Researcher: The target is the molybdopterin synthase sulfur carrier subunit from Aneurinibacillus: MITIKLFAAMAEEAGLENIQIPYQKGLTTEDVKQWLIDAYPILAARVPAAMVAVNQTFVPTEHILIDEDEVAFIPPVSGG

The starting design is a 72-residue minibinder: GMSQKEIVEKILELLKEKYPDRVMPMKDGSHVVDIPATKKLPRRGPAILNVETGEFSYSPGYSAKEFLKLLQ

How does it sit?

Modeller: The structures and binding outcomes here are all predicted, not measured. The binder lays its strands against the target. Its Met24, Met26 and Val32 cover a patch that includes target Phe7, Phe58 and Ile74, while its Pro25 and Lys27 hydrogen-bond to target Gln56. Binder Asp34 and Arg44 meet target Ala8, and binder Pro46, Ile48, Ser57 and Ser59 gather around Val77 in the target's C-terminal tail.

Researcher: With that design as the reference, what does p.Tyr58Asn do?

Modeller: Predicted affinity increases. In the binder's fourth strand, tyrosine only grazes target Ser78, whereas Asn58 forms a backbone-to-backbone hydrogen bond with it. The smaller side chain may let the strand settle against the tail. This candidate becomes the reference.

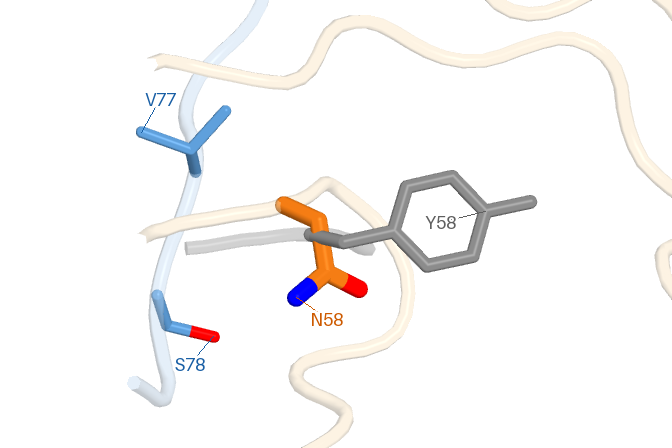
The change p.Tyr58Asn, with the old side chain in gray, the new in orange, and target Val77 and Ser78 in blue. These views use one predicted model apiece and draw its polar contacts as dashes; the description keeps to bonds found in a majority of the models.

Researcher: What about p.Arg44Asp, in a loop?

Modeller: It is a poorer predicted binder. Arginine rests against target Ala8 and Glu12 and forms a salt bridge with target Glu17. Aspartate makes only glancing contacts, probably because it is short and carries the same charge as those glutamates. Arg44 stays.

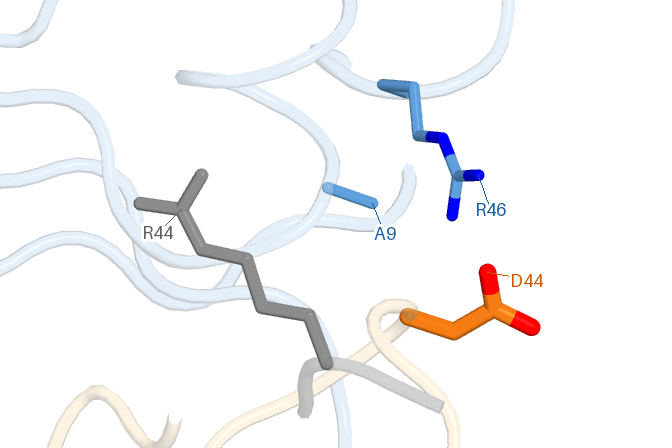
The change p.Arg44Asp near target Ala9 and Arg46, with the old binder overlaid on the new pose.

Researcher: And p.Asn58Asp?

Modeller: Predicted affinity is much lower, so Asn58 stays. The backbone bond to target Ser78 survives, but elsewhere binder Val32 loses target Phe58 and binder Arg44 loses target Ala8. The local contacts don't explain so large a drop, though a negative charge may be unwelcome near the target's terminal carboxylate.

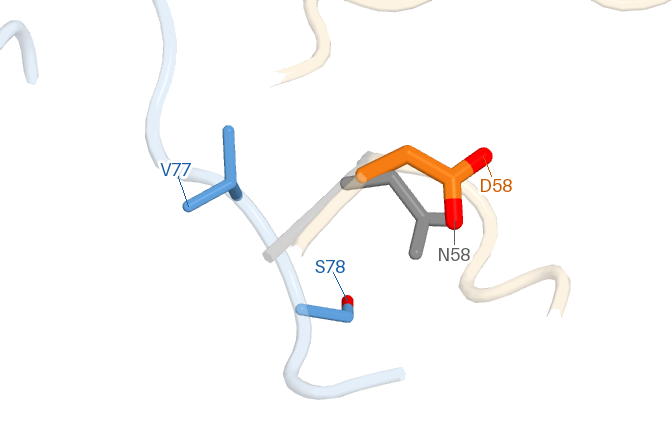
The change p.Asn58Asp beside target Val77 and Ser78.

Researcher: How does p.Phe56Tyr fare, in the fourth strand?

Modeller: It is predicted to weaken binding. Phenylalanine lies against target Gly80 and shares a backbone hydrogen bond with it, while tyrosine hardly reaches it. Binder Ser59 gains a bond to target Pro76, but some packing against target Ile74 and Val77 goes. The added hydroxyl seems hard to accommodate, and Phe56 remains.

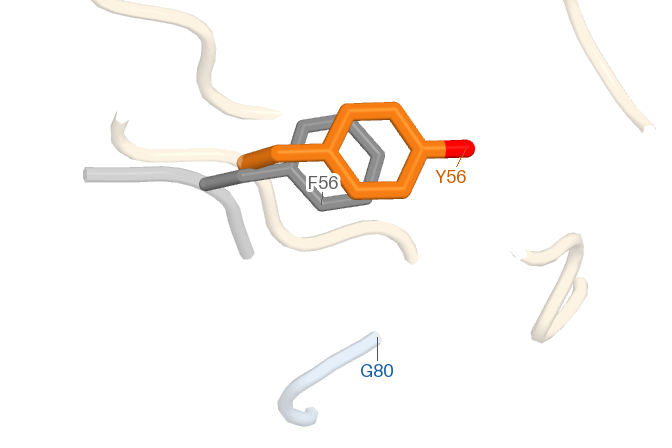
The change p.Phe56Tyr with target Gly80.

Researcher: What happens with p.Gly61Asp?

Modeller: Predicted affinity decreases, and glycine is retained. Either residue in this loop only brushes target Ser78 and Gly79, yet binder Arg44 loses its salt bridge to target Glu17, which pairs with binder Arg22 instead. An acid near the tail may again be unfavorable.

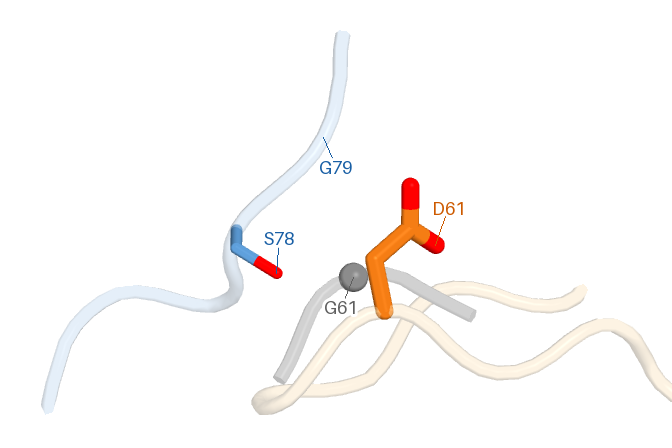
The change p.Gly61Asp near target Ser78 and Gly79.

Researcher: And p.Arg44Val?

Modeller: It is predicted to diminish binding. Valine has no lasting contact with the target, and a new bridge from binder Arg22 to target Glu17 apparently cannot compensate. Since a neutral replacement also falls short, arginine's reach and positive charge probably both matter. The reference stands.

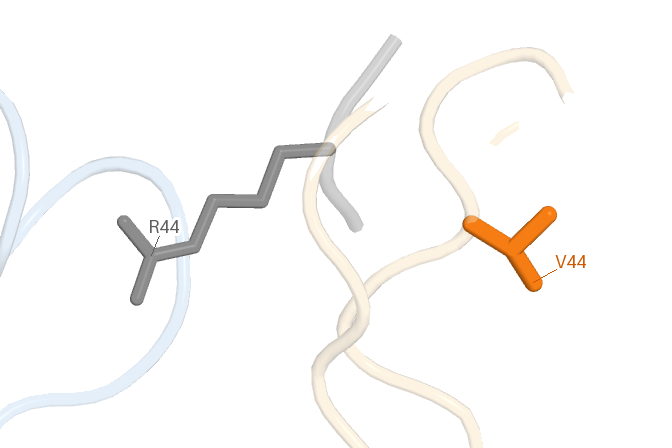
The change p.Arg44Val, with the old binder overlaid on the new pose and no target residue close enough to draw.

Researcher: What does p.Ile48Met do in the third strand?

Modeller: Predicted affinity is lower, so isoleucine stays. Both side chains touch target Met51, Phe58 and Val77, leaving the contacts no help as an explanation. Flexible methionine may pay more to hold still than branched isoleucine does.

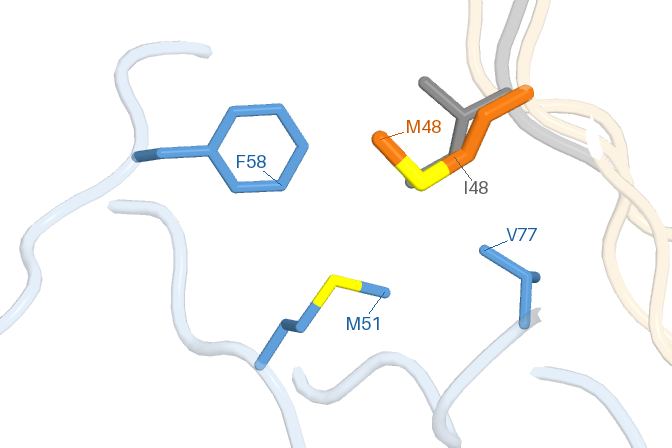
The change p.Ile48Met among target Met51, Phe58 and Val77.

Researcher: How about p.Gly61Ala?

Modeller: Predicted affinity is about the same, and the reference keeps glycine. Alanine skims target Ser78 and Gly79 as before, and now Gly80 too. A methyl group is tolerated, which suggests that aspartate's trouble is its charge or greater size.

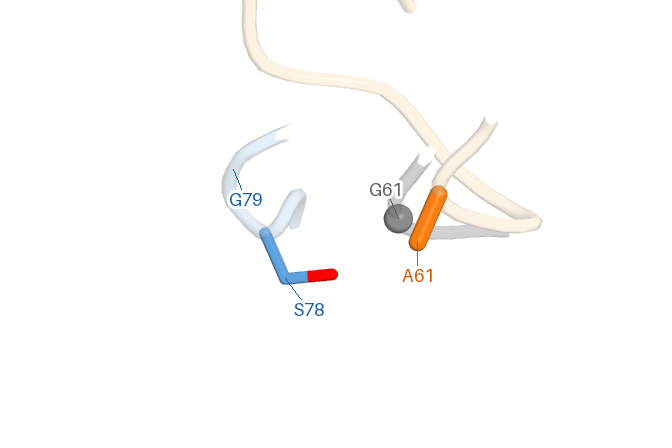
The change p.Gly61Ala near target Ser78 and Gly79.

Researcher: And p.Phe56Ser?

Modeller: This candidate is a far poorer predicted binder and is set aside. Serine loses hold of target Gly80, and the pose shifts. Binder Arg43 gains a salt bridge with target Glu12, but binder Met24 and Pro25 lose their contacts with target Gln56. Taken with the tyrosine result, this suggests that a plain phenyl ring helps seat the whole binder.

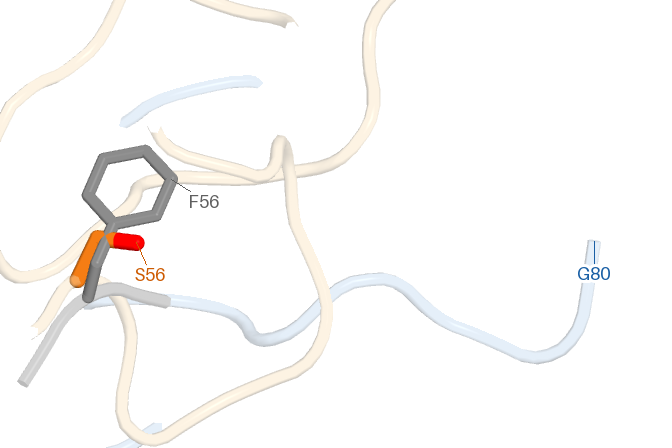
The change p.Phe56Ser with target Gly80.

Researcher: What follows from p.Asp34Glu, in the second strand?

Modeller: Predicted affinity decreases. Glutamate keeps the hydrogen bond to the backbone of target Ala8 but gives up aspartate's contact with target Phe7. Binder Arg44 also loses its bridge to target Glu17. The extra methylene may upset a closely fitted arrangement, and Asp34 stays.

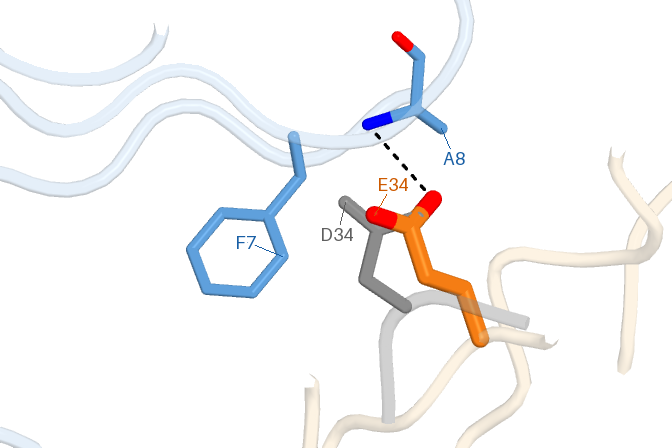
The change p.Asp34Glu beside target Phe7 and Ala8.

Researcher: What about p.Pro46Tyr, in the third strand?

Modeller: It is predicted to weaken binding greatly and is dropped. Proline nestles against target Ile74, Pro75 and Val77. With tyrosine, the binder cannot be placed reliably, so there are no new contacts to interpret. The ring may simply be too large.

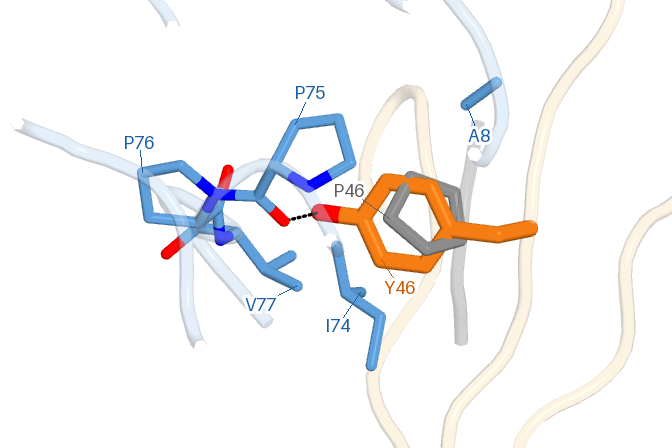
The change p.Pro46Tyr with target Ala8, Ile74, Pro75, Pro76 and Val77.

Researcher: And p.Ser57Arg?

Modeller: Predicted affinity is essentially unchanged. In the fourth strand, serine touches target Val77 and Ser78, while arginine keeps only Val77 and finds no salt bridge. The reference retains serine.

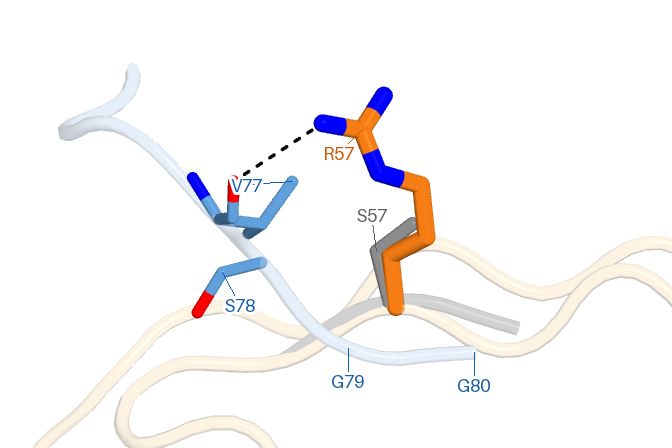
The change p.Ser57Arg along target Val77 through Gly80.

Researcher: How does p.Met24Phe fare, in the first strand?

Modeller: It is a poorer predicted binder. Methionine spans target Phe7 and Gln56, but phenylalanine meets only Phe7, and binder Asp34 loses its own contact with that ring. Binder Arg44 does gain a bridge to target Glu12. A pliable chain seems to fit better here, so Met24 remains.

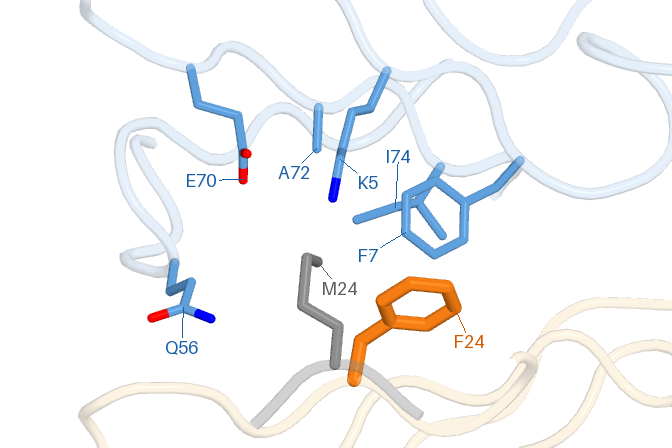
The change p.Met24Phe with target residues including Phe7, Gln56 and Ala72.

Researcher: What does p.Pro46Asn do?

Modeller: It is predicted to strengthen binding. Asparagine trades proline's nonpolar contacts for a hydrogen bond to the backbone of target Pro75 and contact with target Ala8. Target Gly80 now bonds to binder Gln4 and Tyr62 in place of Phe56. A compact amide can donate a hydrogen bond, as proline cannot, and probably avoids tyrosine's crowding. The reference now carries p.Pro46Asn/p.Tyr58Asn.

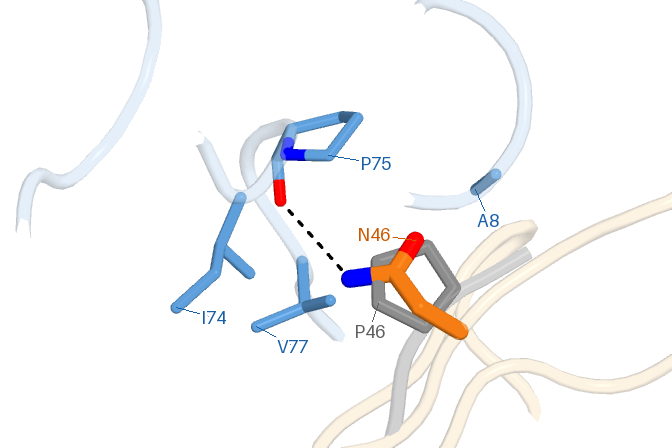
The change p.Pro46Asn among target Ala8, Ile74, Pro75 and Val77.

Researcher: And next door, p.Ala47Val?

Modeller: Predicted affinity is lower, and alanine stays. Neither residue contacts the target consistently, so the effect is probably indirect. Binder Asn46 loses target Ala8, and target Gly80 exchanges its bond to binder Gln4 for the earlier one to binder Phe56. Extra bulk may disturb the binder's own packing.

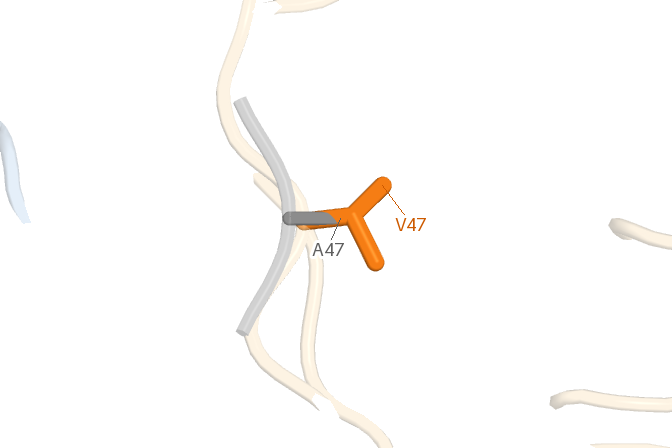
The change p.Ala47Val, with no target residue near enough to draw.

Researcher: What about p.Ser63Thr, in a loop?

Modeller: Predicted affinity holds about level. Both residues only graze target Gly80. Binder Ala64 gains a backbone bond to that glycine without evident benefit, and the change is not carried forward.

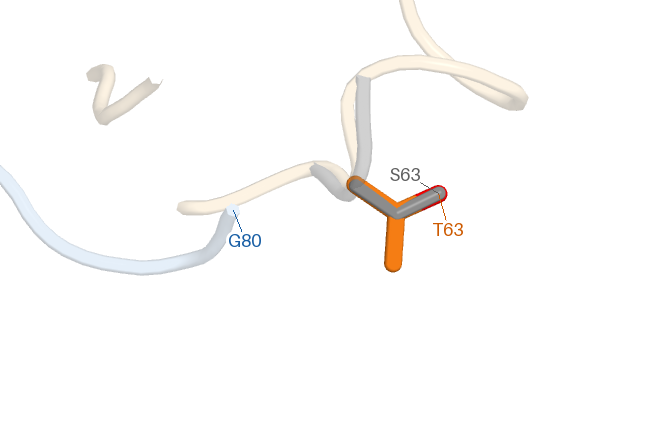
The change p.Ser63Thr near target Gly80.

Researcher: And p.Lys27Thr, in the loop after the first strand?

Modeller: It is predicted to boost binding. Threonine gives up lysine's hydrogen bond to target Asn55 and its packing against target Gln56. It keeps the backbone pairing with Gln56, however, and adds hydrogen bonds to that residue's backbone and to target Thr57. A hydroxyl held close to the main chain seems well suited to this polar loop. Binder Ala64 also bonds to target Gly80, and this candidate becomes the reference.

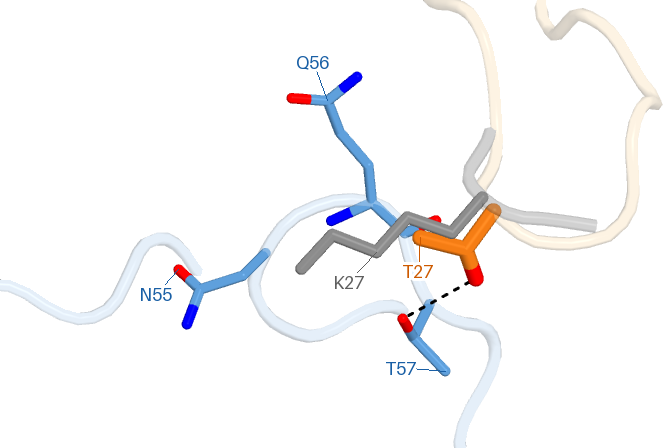
The change p.Lys27Thr beside target Asn55, Gln56 and Thr57.

Researcher: How does p.Asp28Trp fare?

Modeller: Predicted affinity decreases sharply, so Asp28 stays. Aspartate lightly touches target Phe58, while tryptophan finds no stable contact. Although new salt bridges appear elsewhere, binder Gln4, Thr27 and Asn46 each lose a hydrogen bond to the target's backbone. The bulky ring, or the loss of aspartate, may distort this loop and alter the wider fit.

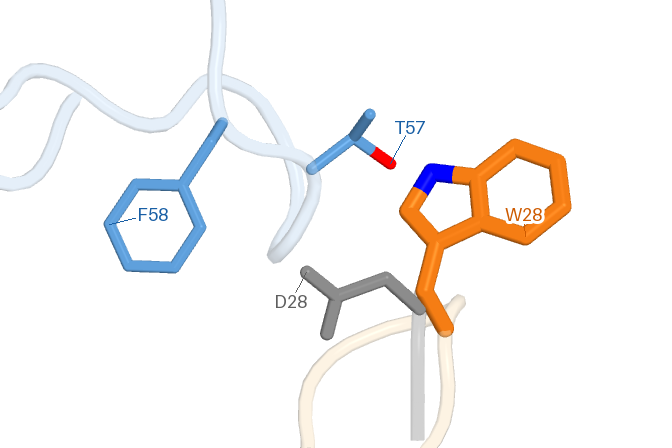
The change p.Asp28Trp near target Thr57 and Phe58.

Researcher: Which design comes out best overall?

Modeller: The one carrying p.Lys27Thr/p.Pro46Asn/p.Tyr58Asn, a far better predicted binder than the start, with a confidently modelled interface: GMSQKEIVEKILELLKEKYPDRVMPMTDGSHVVDIPATKKLPRRGNAILNVETGEFSNSPGYSAKEFLKLLQ

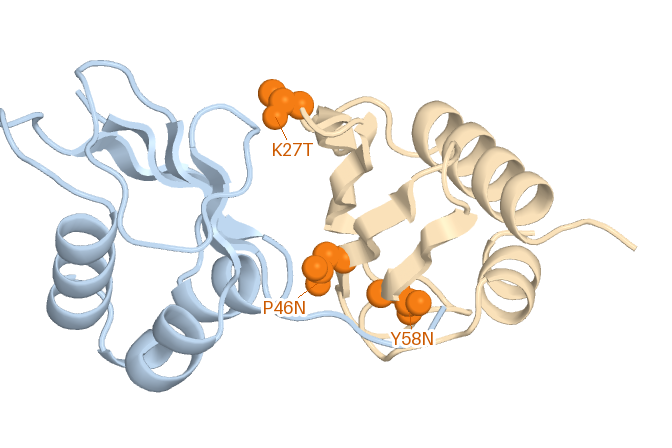
The whole final complex, with the target in pale blue, the binder in pale orange and the side chains that differ from the start as orange spheres.

Researcher: What does this target want from a binder?

Modeller: The predictions favor compact, neutral polar residues where the target offers backbone for hydrogen bonding. Binder Thr27 pairs with target Gln56, binder Asn46 with target Pro75, and binder Asn58, through its own backbone, with target Ser78. At the tip of the tail, target Gly80 is held by binder Gln4, Tyr62 and Ala64 and rests against binder Phe56, whose plain ring is preferred to tyrosine or serine.

They also favor closely fitted nonpolar side chains: binder Met24, Met26 and Val32 over the target's Phe7, Phe58 and Ile74 patch, and branched Ile48 against target Met51 and Val77. Around target Ala8 and Glu17, the preferred binder residues are a short Asp34 and a long, positive Arg44.

On the binder, the predictions argue against acids at positions 58 and 61, large aromatic rings at 24, 28 and 46, and extra bulk at 47. Positions 57, 61 and 63 tolerate arginine, alanine and threonine respectively, but with no predicted gain.